Designing a nanobody against KaiB

Target, the bacterial circadian clock protein KaiB: MRRKASAPRDRPRGEQKWDFRLYVAGQTARSIAAVQNLNRICEEYAAVGCKIRVIDVMKCPQVAAGEQIVALPTLVLRVPGGPSRRVIGDLSNTEKVLTGLRLRP

Starting nanobody: QVQLVESGGGLVQAGGSLRLSCAASGFTTNALNMHWYRQAPGKEREWVAAIDITGNPTHYADSVKGRFTISRDNAKNTVYLQMNSLKPEDTAVYYCNVVVFELNKEIKRYWGQGTQVTVSS

Computed backbone of the complex, before any changes:
Amino acid sequence: MRRKASAPRDRPRGEQKWDFRLYVAGQTARSIAAVQNLNRICEEYAAVGCKIRVIDVMKCPQVAAGEQIVALPTLVLRVPGGPSRRVIGDLSNTEKVLTGLRLRP
Amino acid sequence: QVQLVESGGGLVQAGGSLRLSCAASGFTTNALNMHWYRQAPGKEREWVAAIDITGNPTHYADSVKGRFTISRDNAKNTVYLQMNSLKPEDTAVYYCNVVVFELNKEIKRYWGQGTQVTVSS
Repeated sequence: MRRKASAPRDRPRGEQKWDFRLYVAGQTARSIAAVQNLNRICEEYAAVGCKIRVIDVMKCPQVAAGEQIVALPTLVLRVPGGPSRRVIGDLSNTEKVLTGLRLRP
Repeated sequence: QVQLVESGGGLVQAGGSLRLSCAASGFTTNALNMHWYRQAPGKEREWVAAIDITGNPTHYADSVKGRFTISRDNAKNTVYLQMNSLKPEDTAVYYCNVVVFELNKEIKRYWGQGTQVTVSS
């Protein structure tokens, strides 16, 4: 067996569907911008695509407390088997988002 | 049923102009973020232009700035791409993309079938 006991070292992040939750304070100019920027990032960089759920904290404040959301908008990447990763803001800086979520090699 | 109908593609000489249209119908909401993408043979799809639900353009690719203008008619749920000063490098299939923004829901994305733009030198 090549490499003995381990599968090929396929990088899972660029080859997995990215699972995002985007926490917003209603439908505001800032939340609209965040959604657009996130969709662009997904279409341009997510090889397998993205799942994006937009969560309105104004209708369910308990969600923000449970996720320890301290500012809005906040993007949360769900990582199977690990802690979630997050970036605050309108996501206008693509490099900052990708680096902050560790989605760059 | 949701439909995206693209039109306006064709063959044009370098320096010419084309106007692409994408009519969106069958959506249950008017909160539509609308985009144009293009894909040339052998290349990855490129995000060309975007316009938000309020009619403000939010993106142009560097290669098209100053030459292309995105606009929309909200009454018709139609997005337009005015392409001026066309270059052979603009030759591609142009795709309409619609992103439905609804709070507390998963974002849904829809793609048109594409319209061919060919710019001859």

The site spans a KaiB helix bearing Ile32, Val35, Gln36, Asn39, Arg40 and Glu43, a strand from Lys51 to Asp56, and a loop containing Gly26 and Gln27. Every structure and binding outcome here is computed, not measured. Numbering runs sequentially along each chain rather than following an antibody scheme. Substitutions are always in the nanobody, and target residues are marked as KaiB's. Each trial modifies the incumbent, the best design so far, and is compared with it.

Trial 1. Is D52E+L103F+K105G a good or bad idea for binding? In CDR2, Asp52 grazes KaiB's Ile32 and Gln36. In CDR3, Leu103 rests against KaiB's Gly26 and Asp56, and Lys105 pairs backbones with KaiB's Val54. Prediction: a good idea; affinity rises and this becomes the incumbent. The pose shifts, Glu52 forms a salt bridge with KaiB's Arg40, and Phe103 spreads across KaiB's Val24, Gln27, Ser31, Ile32, Val54 and Asp56. Gly105 keeps the backbone bond. Longer reach and broader packing may both help, but their effects cannot be separated here.

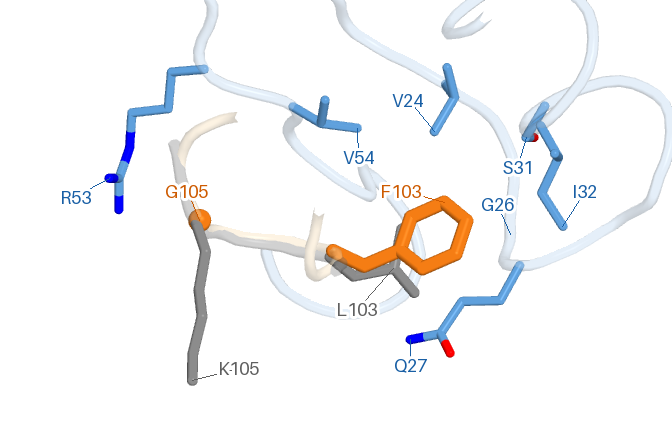
L103F and K105G near KaiB's Val24, Ile32 and Val54, with old side chains gray, new ones orange and target residues blue. Dashes in these pictures mark polar contacts in a single prediction; only those that persist from model to model count as bonds in the text.

Trial 2. Would you rate V99I positive, negative or null for affinity? Val99, in CDR3, lightly contacts KaiB's Asn39. Prediction: strongly negative, most likely. No reliable pose emerges. There may be no room for the extra carbon, though so light a contact hardly explains the loss.

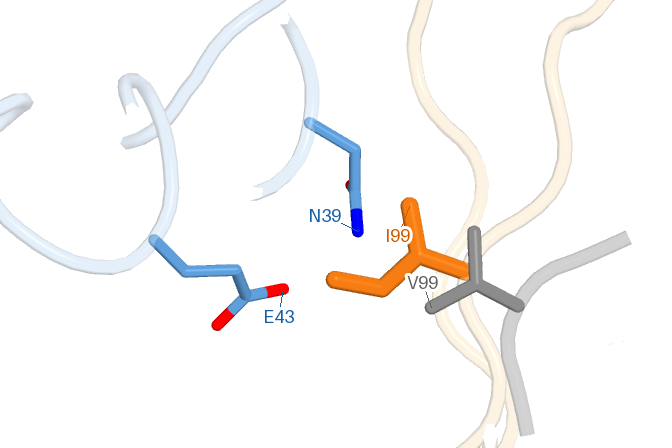
V99I overlaid on the earlier pose, beside KaiB's Asn39 and Glu43.

Trial 3. Is binding enhanced by N33S+P57R+F103L+I107V? Asn33 in CDR1 brushes KaiB's Gln36 and Asn39, and Pro57 in CDR2 has no lasting contact. Phe103 covers its broad patch, while Ile107 in CDR3 meets KaiB's Ile52 through packing and a backbone bond. Prediction: no, greatly diminished. The complex cannot be modelled with confidence. Losing the ring at 103 is a plausible cause, but nothing is isolated.

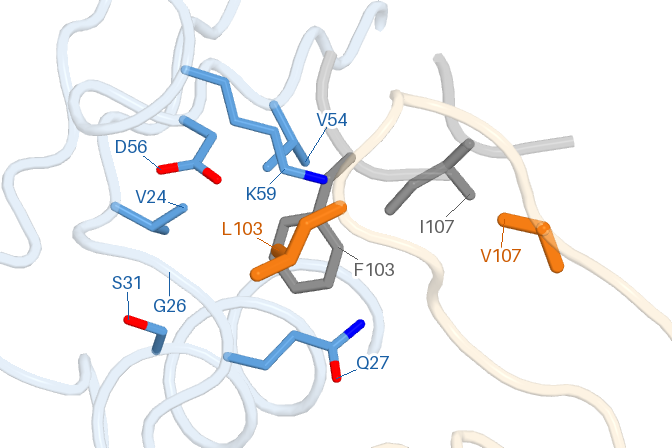
F103L and I107V, with KaiB's Val24, Gln27, Val54 and Asp56.

Trial 4. Is the interaction likely to be reinforced by F103P? Phe103 lies where KaiB's helix, loop and strand meet. Prediction: no, likely severely undermined. No dependable pose remains. Proline offers much less surface and restricts the backbone, either of which could unseat CDR3.

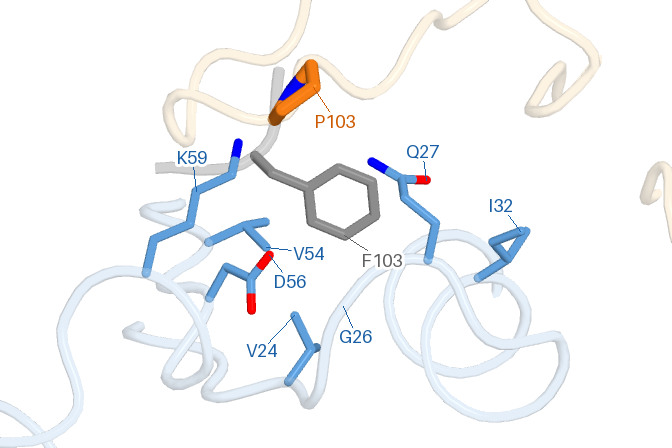
F103P near KaiB's Val24, Ile32 and Val54.

Trial 5. How would I53K+V99F+N104Y+G105T change engagement? Ile53 in CDR2 skims KaiB's Ile32 and Gln36, and Val99 skims KaiB's Asn39. In CDR3, Asn104 and Gly105 pair with the backbone of KaiB's Val54, and Asn104 also hydrogen-bonds to that of KaiB's Asp56. Prediction: engagement weakens sharply. The binder's placement becomes uncertain. Added bulk may disrupt strand pairing or crowd position 99.

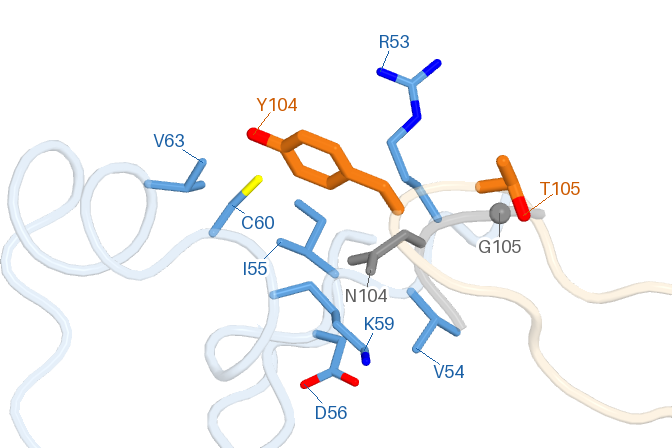
N104Y and G105T beside KaiB's Arg53, Val54 and Asp56.

Trial 6. Is F101V a good or bad idea for binding? Phe101, in CDR3, leans on KaiB's Val35 and Val54. Prediction: a very bad idea; binding drops steeply. No trustworthy pose is found. Valine is still hydrophobic, but probably too short to bridge helix and strand.

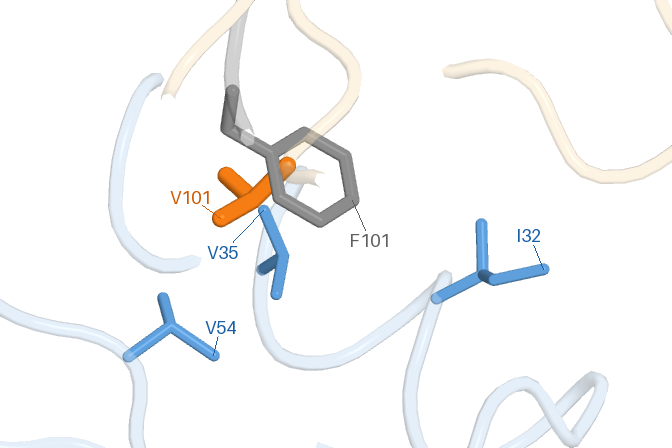
F101V with KaiB's Ile32, Val35 and Val54.

Trial 7. Would you rate P57R positive, negative or null? Pro57 has no regular partner on KaiB. Prediction: positive, most likely, and it joins the incumbent. Arg57 sits near KaiB's Arg40, where like charges should repel, so its own contact does not explain the gain. Glu52 now also lies against KaiB's Gln36, hinting that removing proline lets CDR2 settle differently.

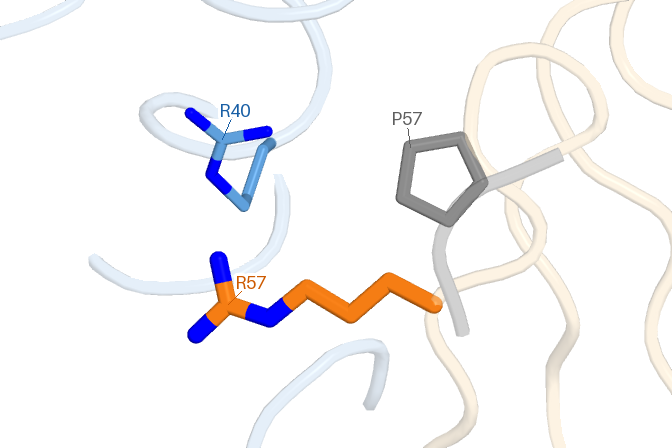
P57R beside KaiB's Arg40.

Trial 8. Is binding enhanced by L32F+V99T+R109K? Leu32 in CDR1 nestles against KaiB's Val35, Gln36 and Asn39. Val99 grazes KaiB's Asn39 and Glu43, and Arg109 in CDR3 forms a salt bridge with that glutamate. Prediction: no, greatly diminished. Lys109 keeps the bridge and Thr99 the light contacts, but Phe32 only brushes KaiB's Gln36. Asn33 loses a hydrogen bond to KaiB's Glu43, and Phe101 leaves KaiB's Val54. A poorly fitting ring at 32 is one possible cause.

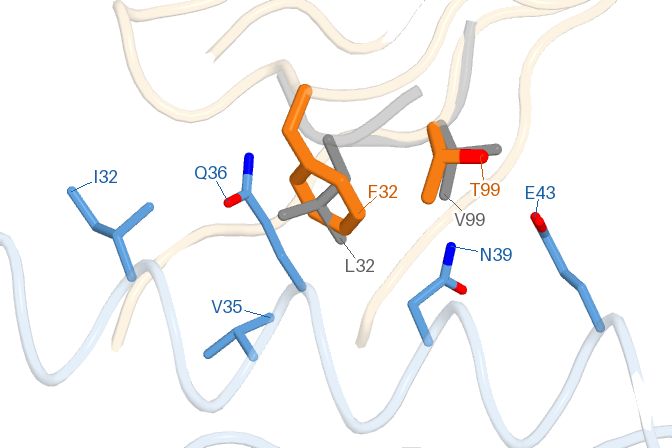
L32F and V99T along KaiB's Val35, Gln36, Asn39 and Glu43.

Trial 9. Is the interaction likely to be reinforced by T54P+R57L+F101Y? Thr54 in CDR2 skims KaiB's Ile32 and Gln36, Arg57 neighbours KaiB's Arg40, and Phe101 lies against KaiB's Ile32, Val35 and Val54. Prediction: no, likely undermined. Pro54 fits more closely against the helix, but Leu57 finds no partner, Tyr101 makes only glancing contact, and Asn33 loses its bond to KaiB's Gln36. Tyrosine's hydroxyl may suit this nonpolar patch poorly, though it is not tested alone.

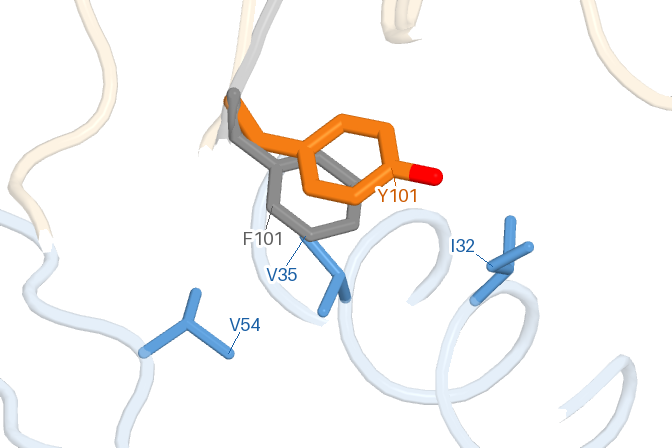
F101Y with KaiB's Ile32, Val35 and Val54.

Trial 10. How would N33S+T54S+E102Q+F103L change engagement? Asn33 hydrogen-bonds to KaiB's Gln36 and Glu43, and Phe103 fills its usual patch. Thr54 brushes the helix, and Glu102 in CDR3 brushes KaiB's Val54. Prediction: engagement weakens drastically. No convincing pose results. As in trial 3, shortening both 33 and 103 may sacrifice hydrogen bonds and packing together.

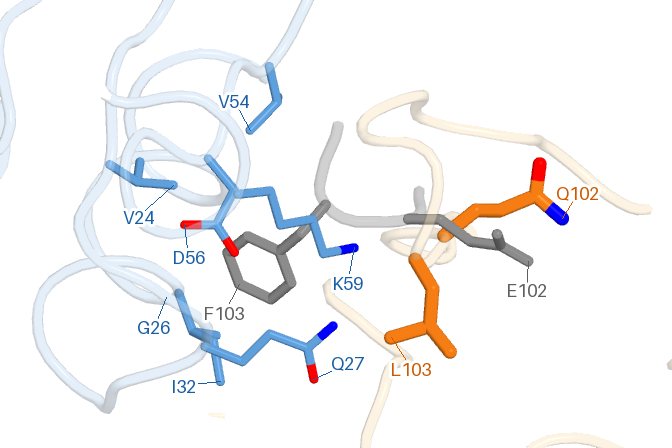
F103L and E102Q near KaiB's Val24, Ile32 and Val54.

Trial 11. Is T54S a good or bad idea for binding? Thr54 makes slight contact with KaiB's Ile32 and Gln36. Prediction: neither, really; binding holds about steady and the incumbent stays. Ser54 still grazes KaiB's Gln36, and although Phe101 slips off KaiB's Ile32, threonine's methyl appears dispensable.

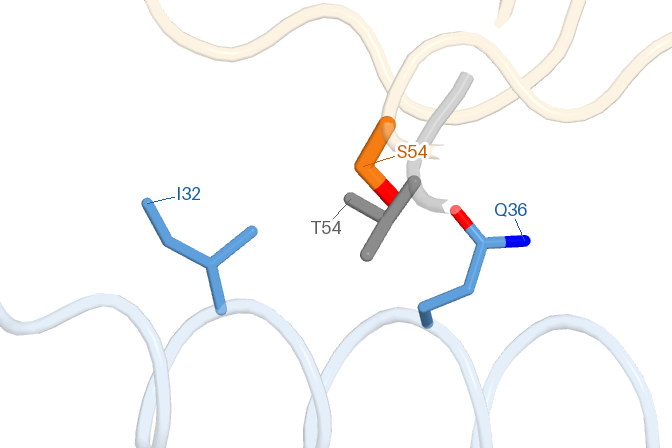
T54S beside KaiB's Ile32 and Gln36.

Trial 12. Would you rate N33T+A50G+E52I+F103Y positive, negative or null? Asn33 bonds to KaiB's Gln36 and Glu43, Ala50 in CDR2 has no steady partner, Glu52 pairs with KaiB's Arg40, and Phe103 spans helix and strand. Prediction: strongly negative, most likely. The pose is unresolved. Isoleucine cannot form the salt bridge and tyrosine adds polarity to a largely nonpolar patch, but any of these substitutions could contribute.

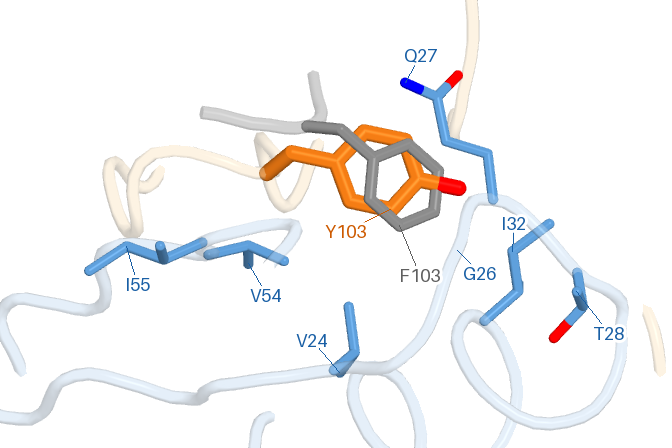
F103Y overlaid on the earlier pose, among KaiB's Val24, Gln27, Ile32 and Val54.

Trial 13. Is binding enhanced by L32G? Leu32 sits against KaiB's Val35, Gln36 and Asn39. Prediction: no, diminished. Gly32 keeps only a faint contact with KaiB's Gln36, and the binder takes a different pose. Together with trial 8, this suggests that leucine's size and shape help seat CDR1 on the helix.

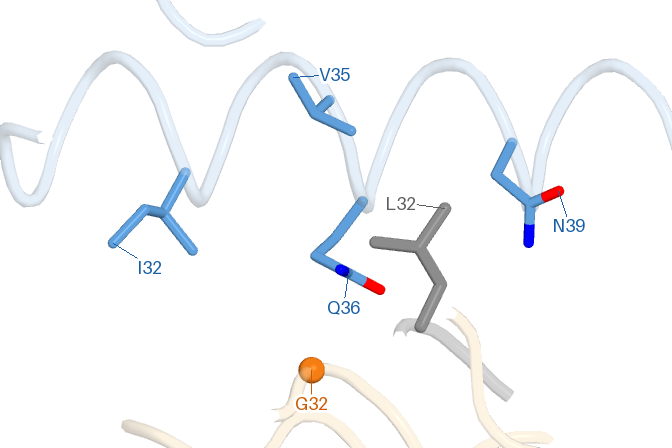
L32G facing KaiB's Val35, Gln36 and Asn39.

Trial 14. Is the interaction likely to be reinforced by R109K? Arg109 forms a salt bridge with KaiB's Glu43. Prediction: no, likely left much as is, so the incumbent stays. Lys109 has no persistent contact, suggesting that the bridge contributes little and that trial 8's loss comes mainly from its other substitutions.

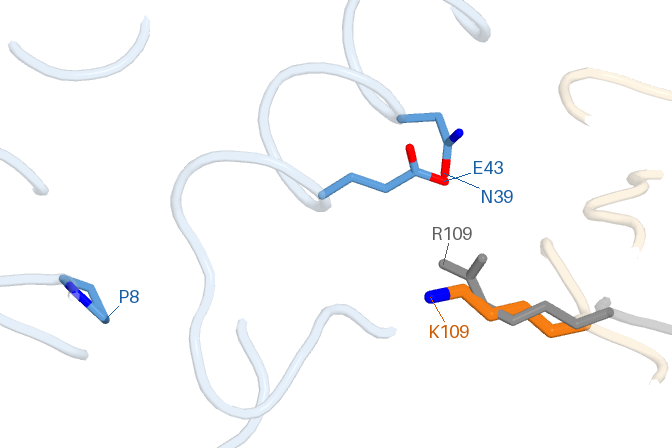
R109K with KaiB's Pro8, Asn39 and Glu43.

Trial 15. How would A31I+T54S+E102R+I107V change engagement? Ala31 in CDR1 has no stable contact, Thr54 skims the helix, Glu102 skims KaiB's Val54, and Ile107 packs and pairs backbones with KaiB's Ile52. Prediction: engagement strengthens, and all four enter the incumbent. Contacts at these positions are essentially unchanged and do not explain the gain. T54S is neutral alone, which points tentatively to the others.

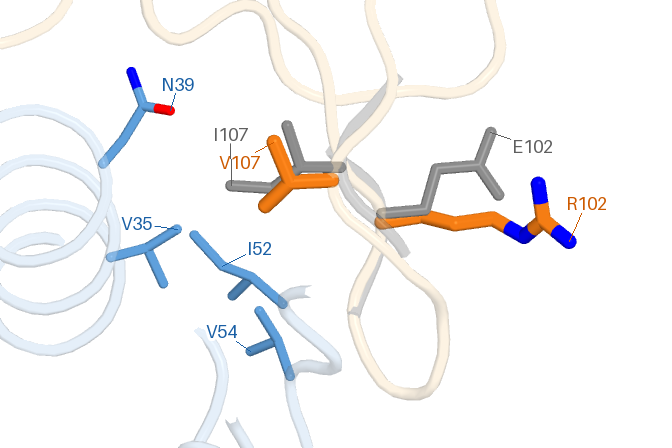
I107V and E102R near KaiB's Val35, Ile52 and Val54.

Trial 16. Is F103L a good or bad idea for binding? Phe103 contacts KaiB's Val24, Gln27, Ser31, Ile32, Val54 and Asp56. Prediction: a very bad idea; binding falls sharply. Leu103 reaches only KaiB's Gly26, Gln27 and Asp56, while Leu32 and Phe101 also lose some helix contact. Leucine apparently misses the hydrophobic part of the patch. This isolated reversal supports a role for the ring in trial 1's gain.

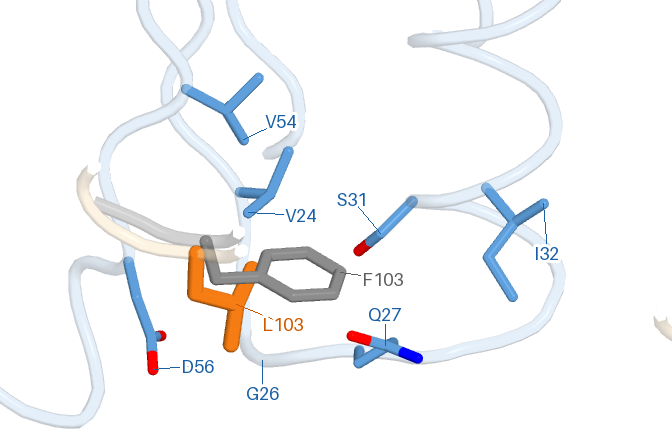
F103L among KaiB's Val24, Gly26, Gln27, Ile32, Val54 and Asp56.

Trial 17. Would you rate N30I positive, negative or null? Asn30, in CDR1, just reaches KaiB's Ile32. Prediction: positive, most likely, giving a new incumbent. Ile30 packs against KaiB's Ile32 as Phe101 loses that contact. Ile53 gains packing and a backbone hydrogen bond with KaiB's Gln36. A nonpolar side chain probably suits this hydrophobic neighbour better than an amide does.

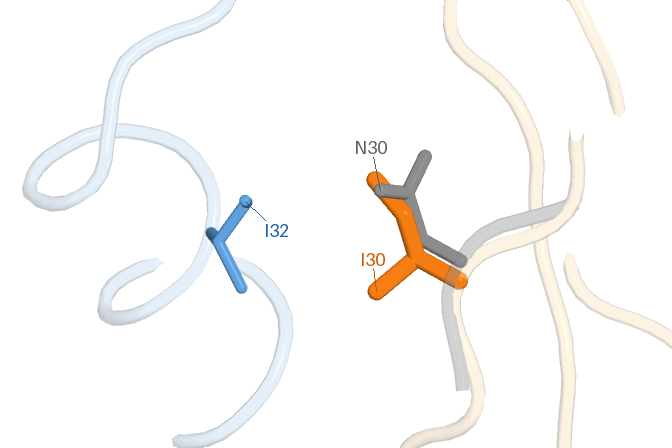
N30I beside KaiB's Ile32.

The best design overall carries N30I+A31I+D52E+T54S+P57R+E102R+L103F+K105G+I107V. Its interface is modelled with confidence, and it is predicted to bind far better than the starting nanobody.

Final sequence: QVQLVESGGGLVQAGGSLRLSCAASGFTTIILNMHWYRQAPGKEREWVAAIEISGNRTHYADSVKGRFTISRDNAKNTVYLQMNSLKPEDTAVYYCNVVVFRFNGEVKRYWGQGTQVTVSS

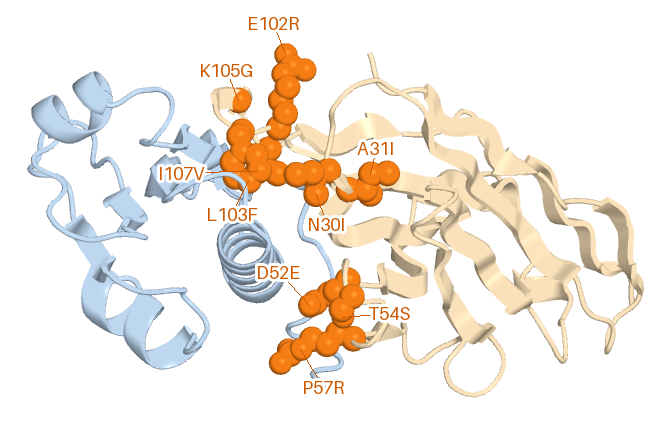
The final complex, with KaiB pale blue, the nanobody pale orange and side chains that differ from the start as orange spheres.

The predictions favor a binder that fills the hydrophobic surface between KaiB's helix and strand, with Phe101 against KaiB's Val35 and Val54, and Phe103 reaching KaiB's Val24, Ile32 and Val54. Aliphatic Ile30 and Leu32 suit the helix. Every incumbent also pairs its backbone with KaiB's strand at 104, 105 and 107.

On the polar stretch of the helix, the favored designs keep Asn33 for hydrogen bonds to KaiB's Gln36 and Glu43, and Glu52 opposite KaiB's Arg40, although neither is tested alone. Arginine is preferred to proline at 57 for unclear reasons, while serine at 54 and lysine at 109 are tolerated.

The predictions argue against smaller side chains at 32, 101 and 103, and against enlarging Val99. Phenylalanine at 32, tyrosine at 101 or 103, and added bulk at 104 and 105 are also suspect, but appear only in combinations.